# Reading a minibinder interface through its mutations

The target is a peptidase M15A C-terminal domain-containing protein from Bacillota.

Target sequence: MALKNFTPDEFKCYCGCGLDVCEKLKGFAQNLRDYFGWPLVISSGARCPPVNRAEGGVPDSCHLTGEAFDGYFPGHMNEAVMQHMADFAVGQGIGVIRYPNQLFCHFQVYPRNSITY

Starting binder: NPEREYLDRLIERVKFRARRKGGISPAALAKIFGSEKDLAVAEKYLSPAEFEAFKRLLAKFNQ

Modelled complex:
Amino acid sequence: MALKNFTPDEFKCYCGCGLDVCEKLKGFAQNLRDYFGWPLVISSGARCPPVNRAEGGVPDSCHLTGEAFDGYFPGHMNEAVMQHMADFAVGQGIGVIRYPNQLFCHFQVYPRNSITY
Amino acid sequence: NPEREYLDRLIERVKFRARRKGGISPAALAKIFGSEKDLAVAEKYLSPAEFEAFKRLLAKFNQ
């Protein structure tokens, strides 16, 4: 489906290889954007192996298969907003990790309890 | 305005990458940021002072 608030390239691997995020997570990103009402920035989408290594990602990262993205709301991120983003994700069966020192959340296909790093 | 929202998201992605010291190649970064298309959108919506600031931010990837 066409997304109202994202271009197709925003979820793709930064190297230009064409590796992309799955449709389930793109739908979730749009749901998150609609729910909060603020522009959502995708700071990292799919990562091919060289990009994943350059980003310091673990060898079995969900970014490698397009089953994760990292995102944040510019100008709005704080502990309460990140908790609300995490609660929204959990309620939709999306796994979430909060990174309060870097002010973004990681979202992945595989559900899990919300955790903080 | 969808094109302006795109620009705002692009600027934020550039700022995010400028804060990180990790290791995407300069060639890959140039492909994502500072394309002629993206510079044209930036020049269209930013004041001259803002556009120069954006270009200075992009120059960090070429050092």

All structures here were computed, and every verdict on binding comes from a prediction of the interface, not a measurement.

## Trial 1: Positions 9 and 23

R9→H and G23→F put the binder behind the starting baseline in the prediction. R9, on the binder's first helix, had formed a salt bridge with target E10, hydrogen-bonded to the backbone of N5 and rested on V41. G23, in a loop, had only grazed target A54. The variant could not be placed reliably. Histidine is shorter than arginine and mostly neutral, so it may have missed those partners, although a bulky ring in place of glycine could also have been responsible.

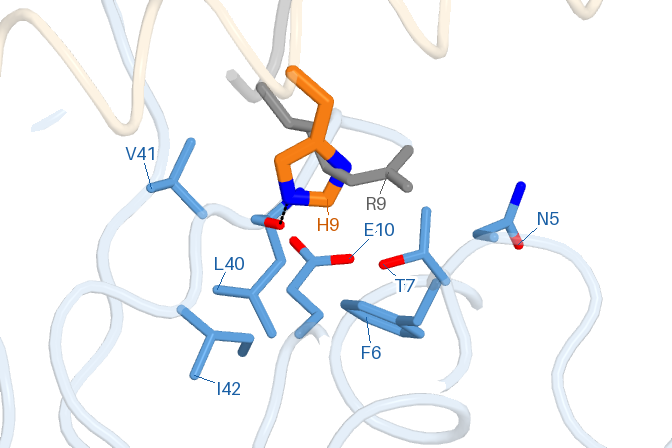
R9→H beside target N5, E10 and V41, with the old side chain in gray, the new one in orange and target residues in blue. In every panel, a dashed line is a polar contact in that particular model; the text goes by what most predictions agree on, which may be fewer bonds.

## Trial 2: Positions 8, 12, 13 and 28

With D8→W, E12→D, R13→K and A28→Q, the design came out far ahead in the prediction and became the baseline. D8 had made no lasting contact, whereas W8 lay against target P39 and P74, whose rings offer good nonpolar surfaces for an aromatic side chain. D12 kept the hydrogen bonds to target Y72 and the contact with P74, giving up V41 to lean on Y72. K13 stayed on V41 and added a hydrogen bond to the I42 backbone. Q28 lost alanine's faint contact with target Y14 and C15.

The pose also shifted. Binder Y6 and R9 gained contacts, while I24 and I32 left target Y14 and R20 lost its bond to the E55 backbone. Tryptophan is an appealing explanation for the gain, but this trial did not isolate it.

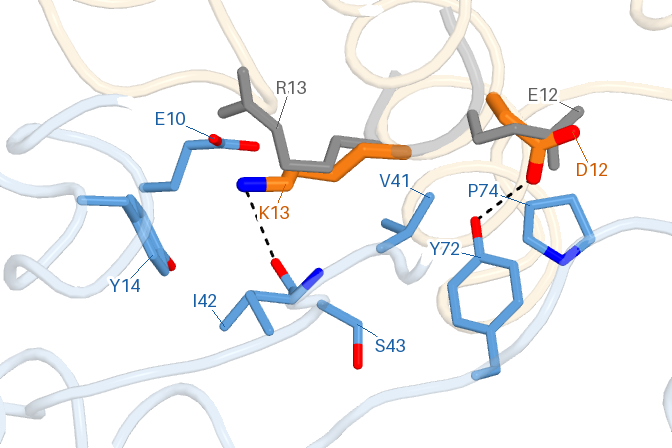
E12→D and R13→K among target V41, I42, Y72 and P74.

## Trial 3: Position 21

K21→H moved ahead in the prediction and was carried forward. On the first helix, lysine's salt bridge with target E55 gave way to a hydrogen bond from histidine. A positive charge was evidently not required here, though the contacts alone do not explain the improvement.

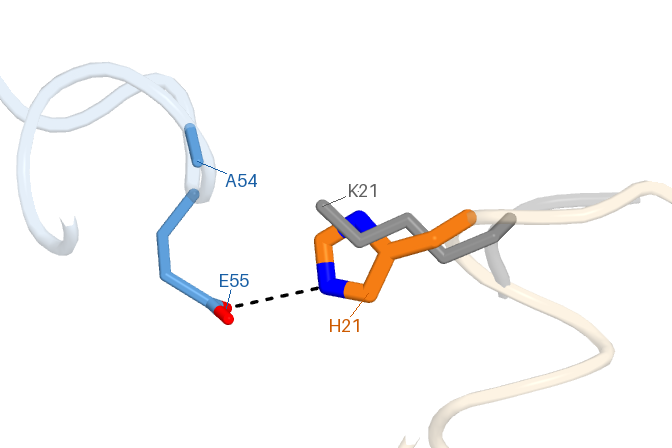
K21→H next to target A54 and E55.

## Trial 4: Position 20

The prediction left R20→N far behind the baseline. Binder R20 had sat near target R47, so removing one of these like charges might have seemed helpful. Yet the asparagine variant had no dependable pose. Arginine's length may have mattered, but its modelled contacts did not account for the loss.

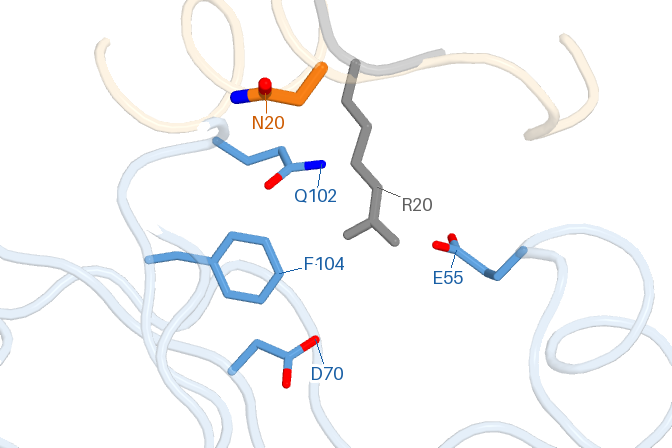
R20→N near target E55, D70, Q102 and F104.

## Trial 5: Positions 5, 12, 45 and 50

Together, E5→D, D12→E, Y45→I and E50→F fell far behind in the prediction. Binder E5 had paired with target R33 and touched P39. Aspartate held neither contact, probably because it carries the same charge on a shorter arm. E12 kept the backbone hydrogen bond to target Y72 but lost the side-chain one.

On the later helices, I45 lost a marginal contact with target Y14, while F50 settled against D9, E10 and Y14. Binder S47 gained a hydrogen bond, but Y6, R9 and K13 all lost contacts. The new interactions apparently could not offset the losses along the first helix.

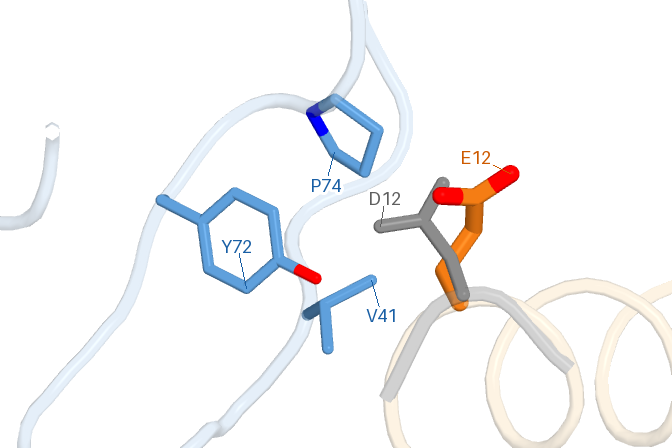
D12→E beside target V41, Y72 and P74.

## Trial 6: Positions 8 and 46

W8→F with L46→D also finished far behind in the prediction. W8 had spanned target P39 and P74, while loop residue L46 had just brushed Y14. No reliable pose emerged. The smaller ring may have covered the prolines poorly, or the new charge may have unsettled the binder's loop.

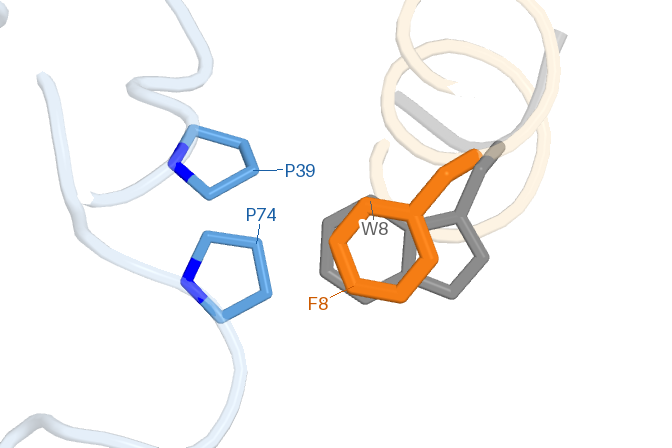
W8→F at target P39 and P74.

## Trial 7: Position 8

On its own, W8→E dropped the design far behind in the prediction. The tryptophan that had rested on target P39 and P74 was gone, and the binder's placement became uncertain. Proline offers glutamate no charged partner, so this single change supports the idea that the patch favors a broad nonpolar face.

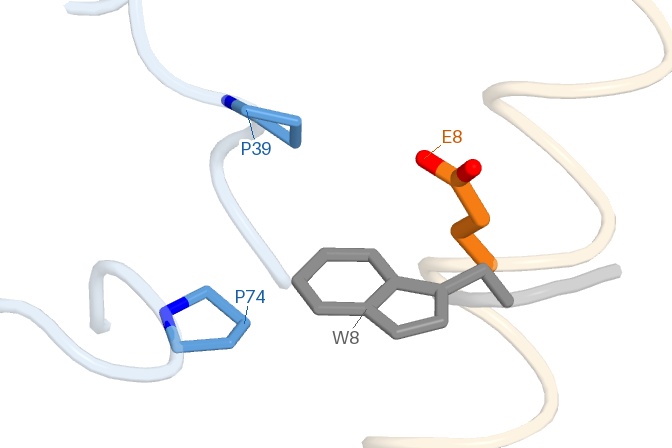
W8→E at target P39 and P74.

## Trial 8: Positions 12 and 38

D12→F and D38→F came out ahead in the prediction, making this the new baseline. F12 lost aspartate's side-chain hydrogen bond and packing with target Y72, but retained the backbone hydrogen bond and the contact with P74. A ring plausibly suits that proline. Position 38, on the third helix, had no persistent target contact before or after, though an indirect effect cannot be excluded.

Elsewhere, binder K13 gained a hydrogen bond to the target E10 backbone, and R20 gained one to Q102. Binder R17 lost its hydrogen bond to Y14, and H21 lost its own to E55.

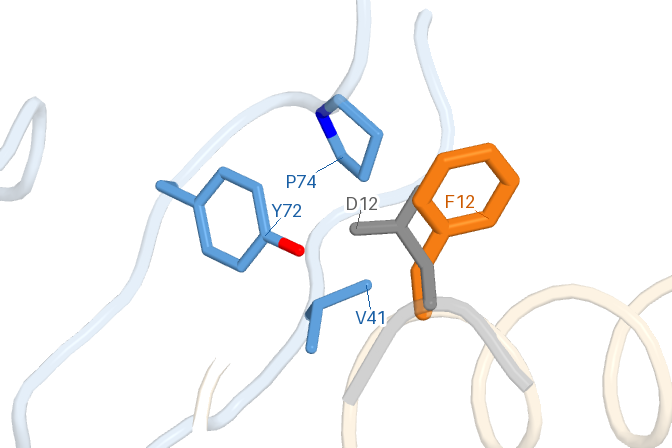
D12→F beside target V41, Y72 and P74.

## Trial 9: Positions 5, 21, 44 and 46

The combination of E5→Q, H21→L, K44→I and L46→S landed far behind in the prediction. Glutamine removed the charge that binder E5 had used to pair with target R33, and leucine replaced the histidine resting against E55. Binder K44 and L46 had only skimmed target Y14. Losing the salt bridge is a plausible cause, but without a trustworthy pose the mutations could not be disentangled.

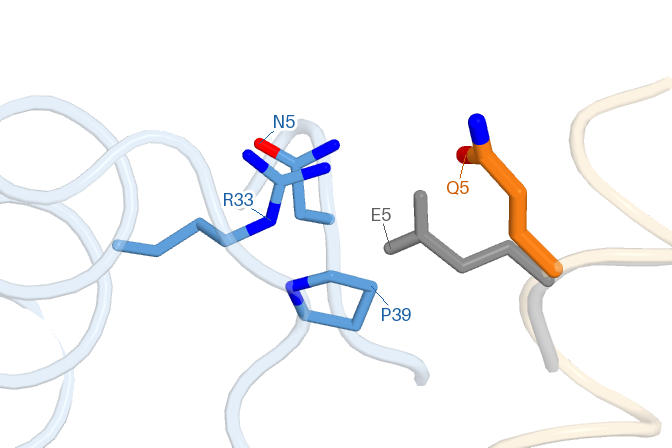
E5→Q near target N5, R33 and P39, with the variant laid onto the baseline's pose.

## Trial 10: Positions 8 and 12

Pairing W8→F with F12→V sent the design far behind in the prediction, with no convincing placement. Both original rings had touched target P74, and W8 had also reached P39. Shrinking both probably left less surface to cover the prolines. Valine is also less comfortable in a helix.

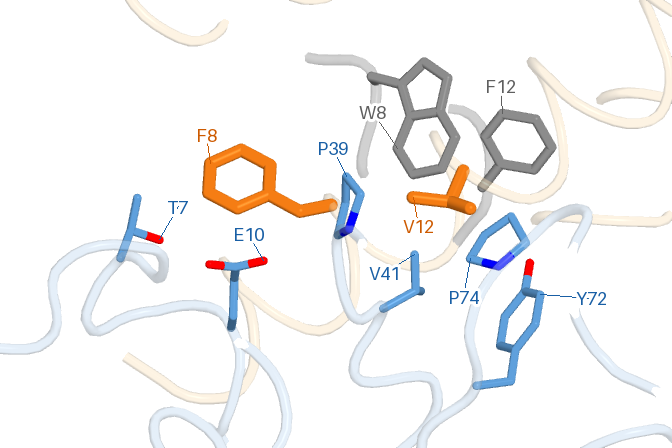
W8→F and F12→V near target P39, Y72 and P74, with the variant laid onto the baseline's pose.

## Trial 11: Positions 5, 6, 13 and 49

In the prediction, E5→Q, Y6→D, K13→R and A49→T trailed the baseline by a wide margin. Binder E5 had paired with target R33, Y6 had contacted T7 and E10, K13 had bonded to the backbones of E10 and I42, and A49 had sat against D9. The variant's pose was unresolved. Besides removing a salt bridge, it brought an acid to a position beside target E10, which may have added repulsion.

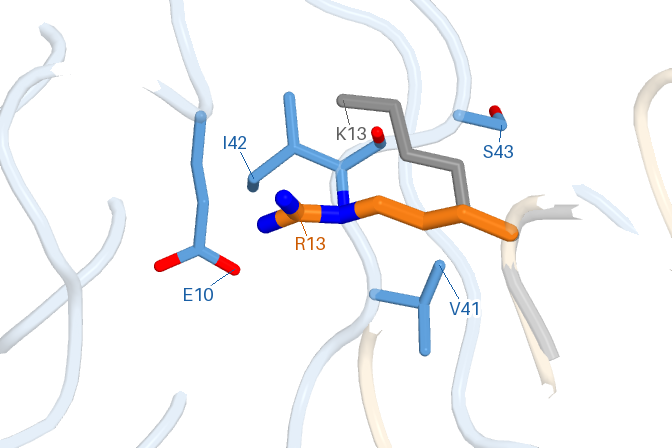
K13→R near target E10, V41, I42 and S43, with the variant laid onto the baseline's pose.

## Trial 12: Position 16

F16→Q alone was enough to fall far behind in the prediction. From the first helix, F16 had nestled against S43, Y72 and F104 on the target's strands. With glutamine, the model could not settle on a pose. A flexible polar side chain is probably a poor substitute for a ring in this largely aromatic setting.

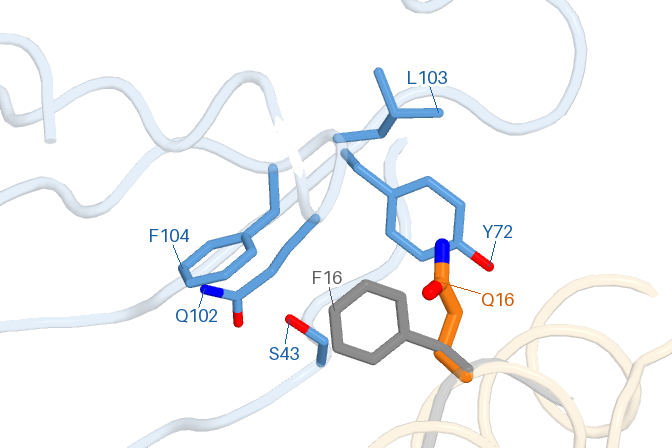
F16→Q among target S43, Y72 and F104, with the variant laid onto the baseline's pose.

## Trial 13: Positions 8, 12, 44 and 50

W8→D, F12→E, K44→R and E50→D ended far behind in the prediction and gave no reliable complex. Acids replaced both binder rings at target P74, while the milder swaps affected residues touching target Y14 and D9. The starting design had also carried D8 and E12, so the result fits a preference for nonpolar cover here without proving it.

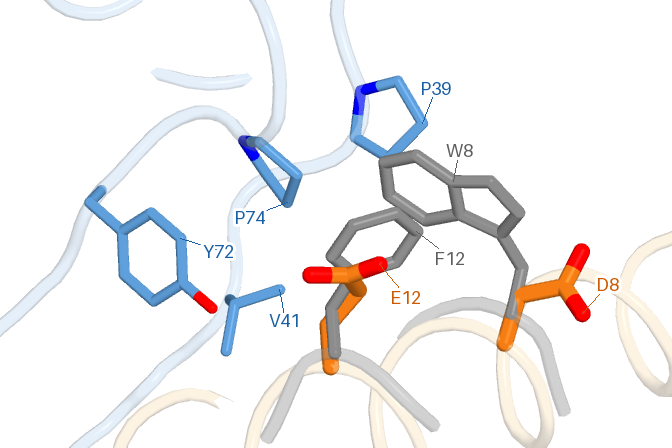
F12→E and W8→D near target P39, V41, Y72 and P74.

## Trial 14: Positions 12 and 21

The prediction placed F12→R with H21→F well behind the baseline. F12 had rested on target P74 and H21 against E55, but the variant could not be positioned with confidence. Putting a charge beside the proline and a nonpolar ring beside the glutamate may have mismatched either site.

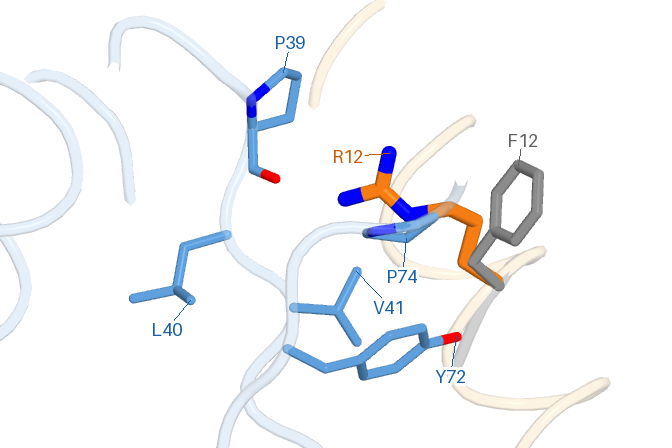
F12→R near target V41, Y72 and P74, with the variant laid onto the baseline's pose.

## Trial 15: Position 6

Y6→V came out about level in the prediction, and the baseline kept its tyrosine. Valine still touched target T7, but lost the hydrogen bond to it and the contact with E10. Those extra interactions seem to have contributed little.

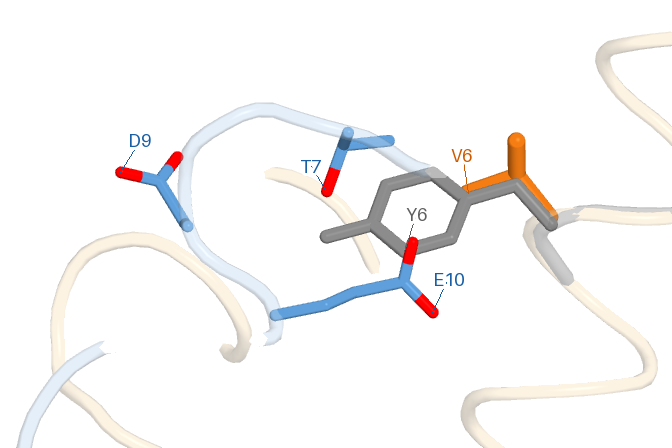
Y6→V beside target T7, D9 and E10.

## Trial 16: Positions 16 and 17

A large step backward in the prediction followed F16→D and R17→K, and no clear pose remained. Aspartate removed the ring from target S43, Y72 and F104. Binder R17 had both paired with target E55 and hydrogen-bonded to the S43 backbone, a double role that lysine may struggle to fill. Given trial 12, losing F16 could have been enough by itself.

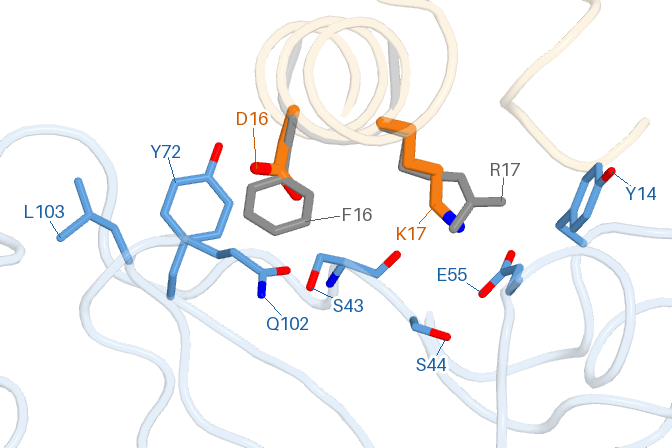
F16→D and R17→K near target S43, E55 and Y72, with the variant laid onto the baseline's pose.

## Trial 17: Position 50

E50→Q came out far behind in the prediction. On the fourth helix, glutamate had lain against target D9, and glutamine hydrogen-bonded to that residue's backbone instead. That looked favorable locally, but binder R9 lost contact with target P39, K13 lost its bond to the E10 backbone, and P48 left G16. The cost may have come from this wider loosening, although its cause was unclear.

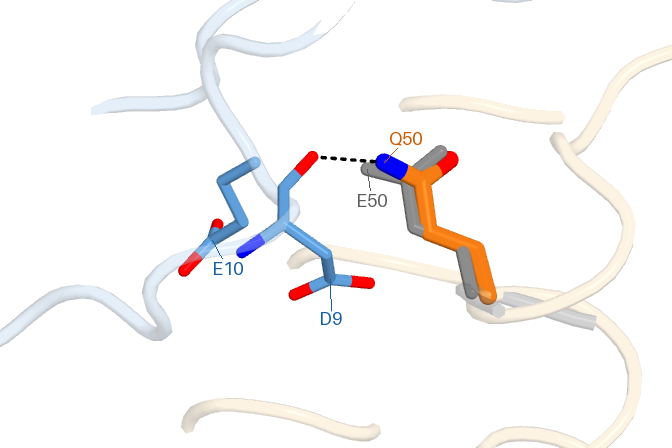
E50→Q next to target D9 and E10.

## The resulting design

The best design was the one from trial 8. It carried D8→W, E12→F, R13→K, K21→H, A28→Q and D38→F relative to the start, and finished far ahead of it in the prediction, with a confidently modelled interface.

Final binder: NPEREYLWRLIFKVKFRARRHGGISPAQLAKIFGSEKFLAVAEKYLSPAEFEAFKRLLAKFNQ

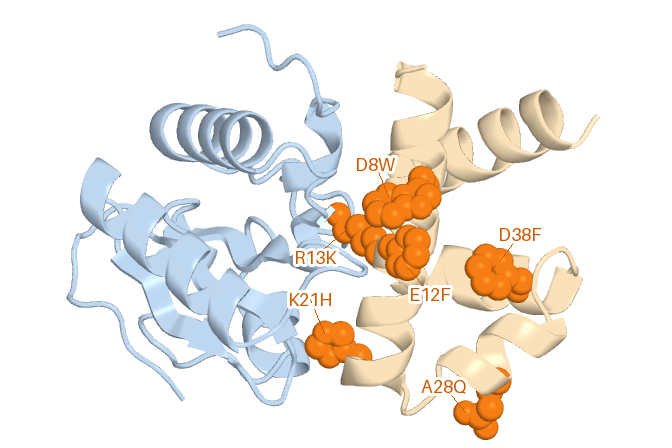
The final complex, with the target in pale blue, the binder in pale orange and side chains that differ from the start as orange spheres.

## What this target wants

The predictions favor a first helix that presents aromatic side chains: W8 over target P39 and P74, F12 beside P74, and F16 against S43, Y72 and F104. Single mutations support positions 8 and 16 most directly.

Around those rings, the favored design uses long charged side chains. Binder E5 pairs with target R33, R9 with E10 and R17 with E55, while K13 bonds to the target's backbone, though none of these was tested alone. Single changes did favor arginine over asparagine at binder position 20, histidine over lysine at 21, and glutamate over glutamine at 50. Position 6 tolerated valine.

The predictions argue against shrinking the aromatic residues or making them polar, and suggest caution about shortening or neutralizing the salt-bridge partners. A new local contact is best judged by what happens to the rest of the interface.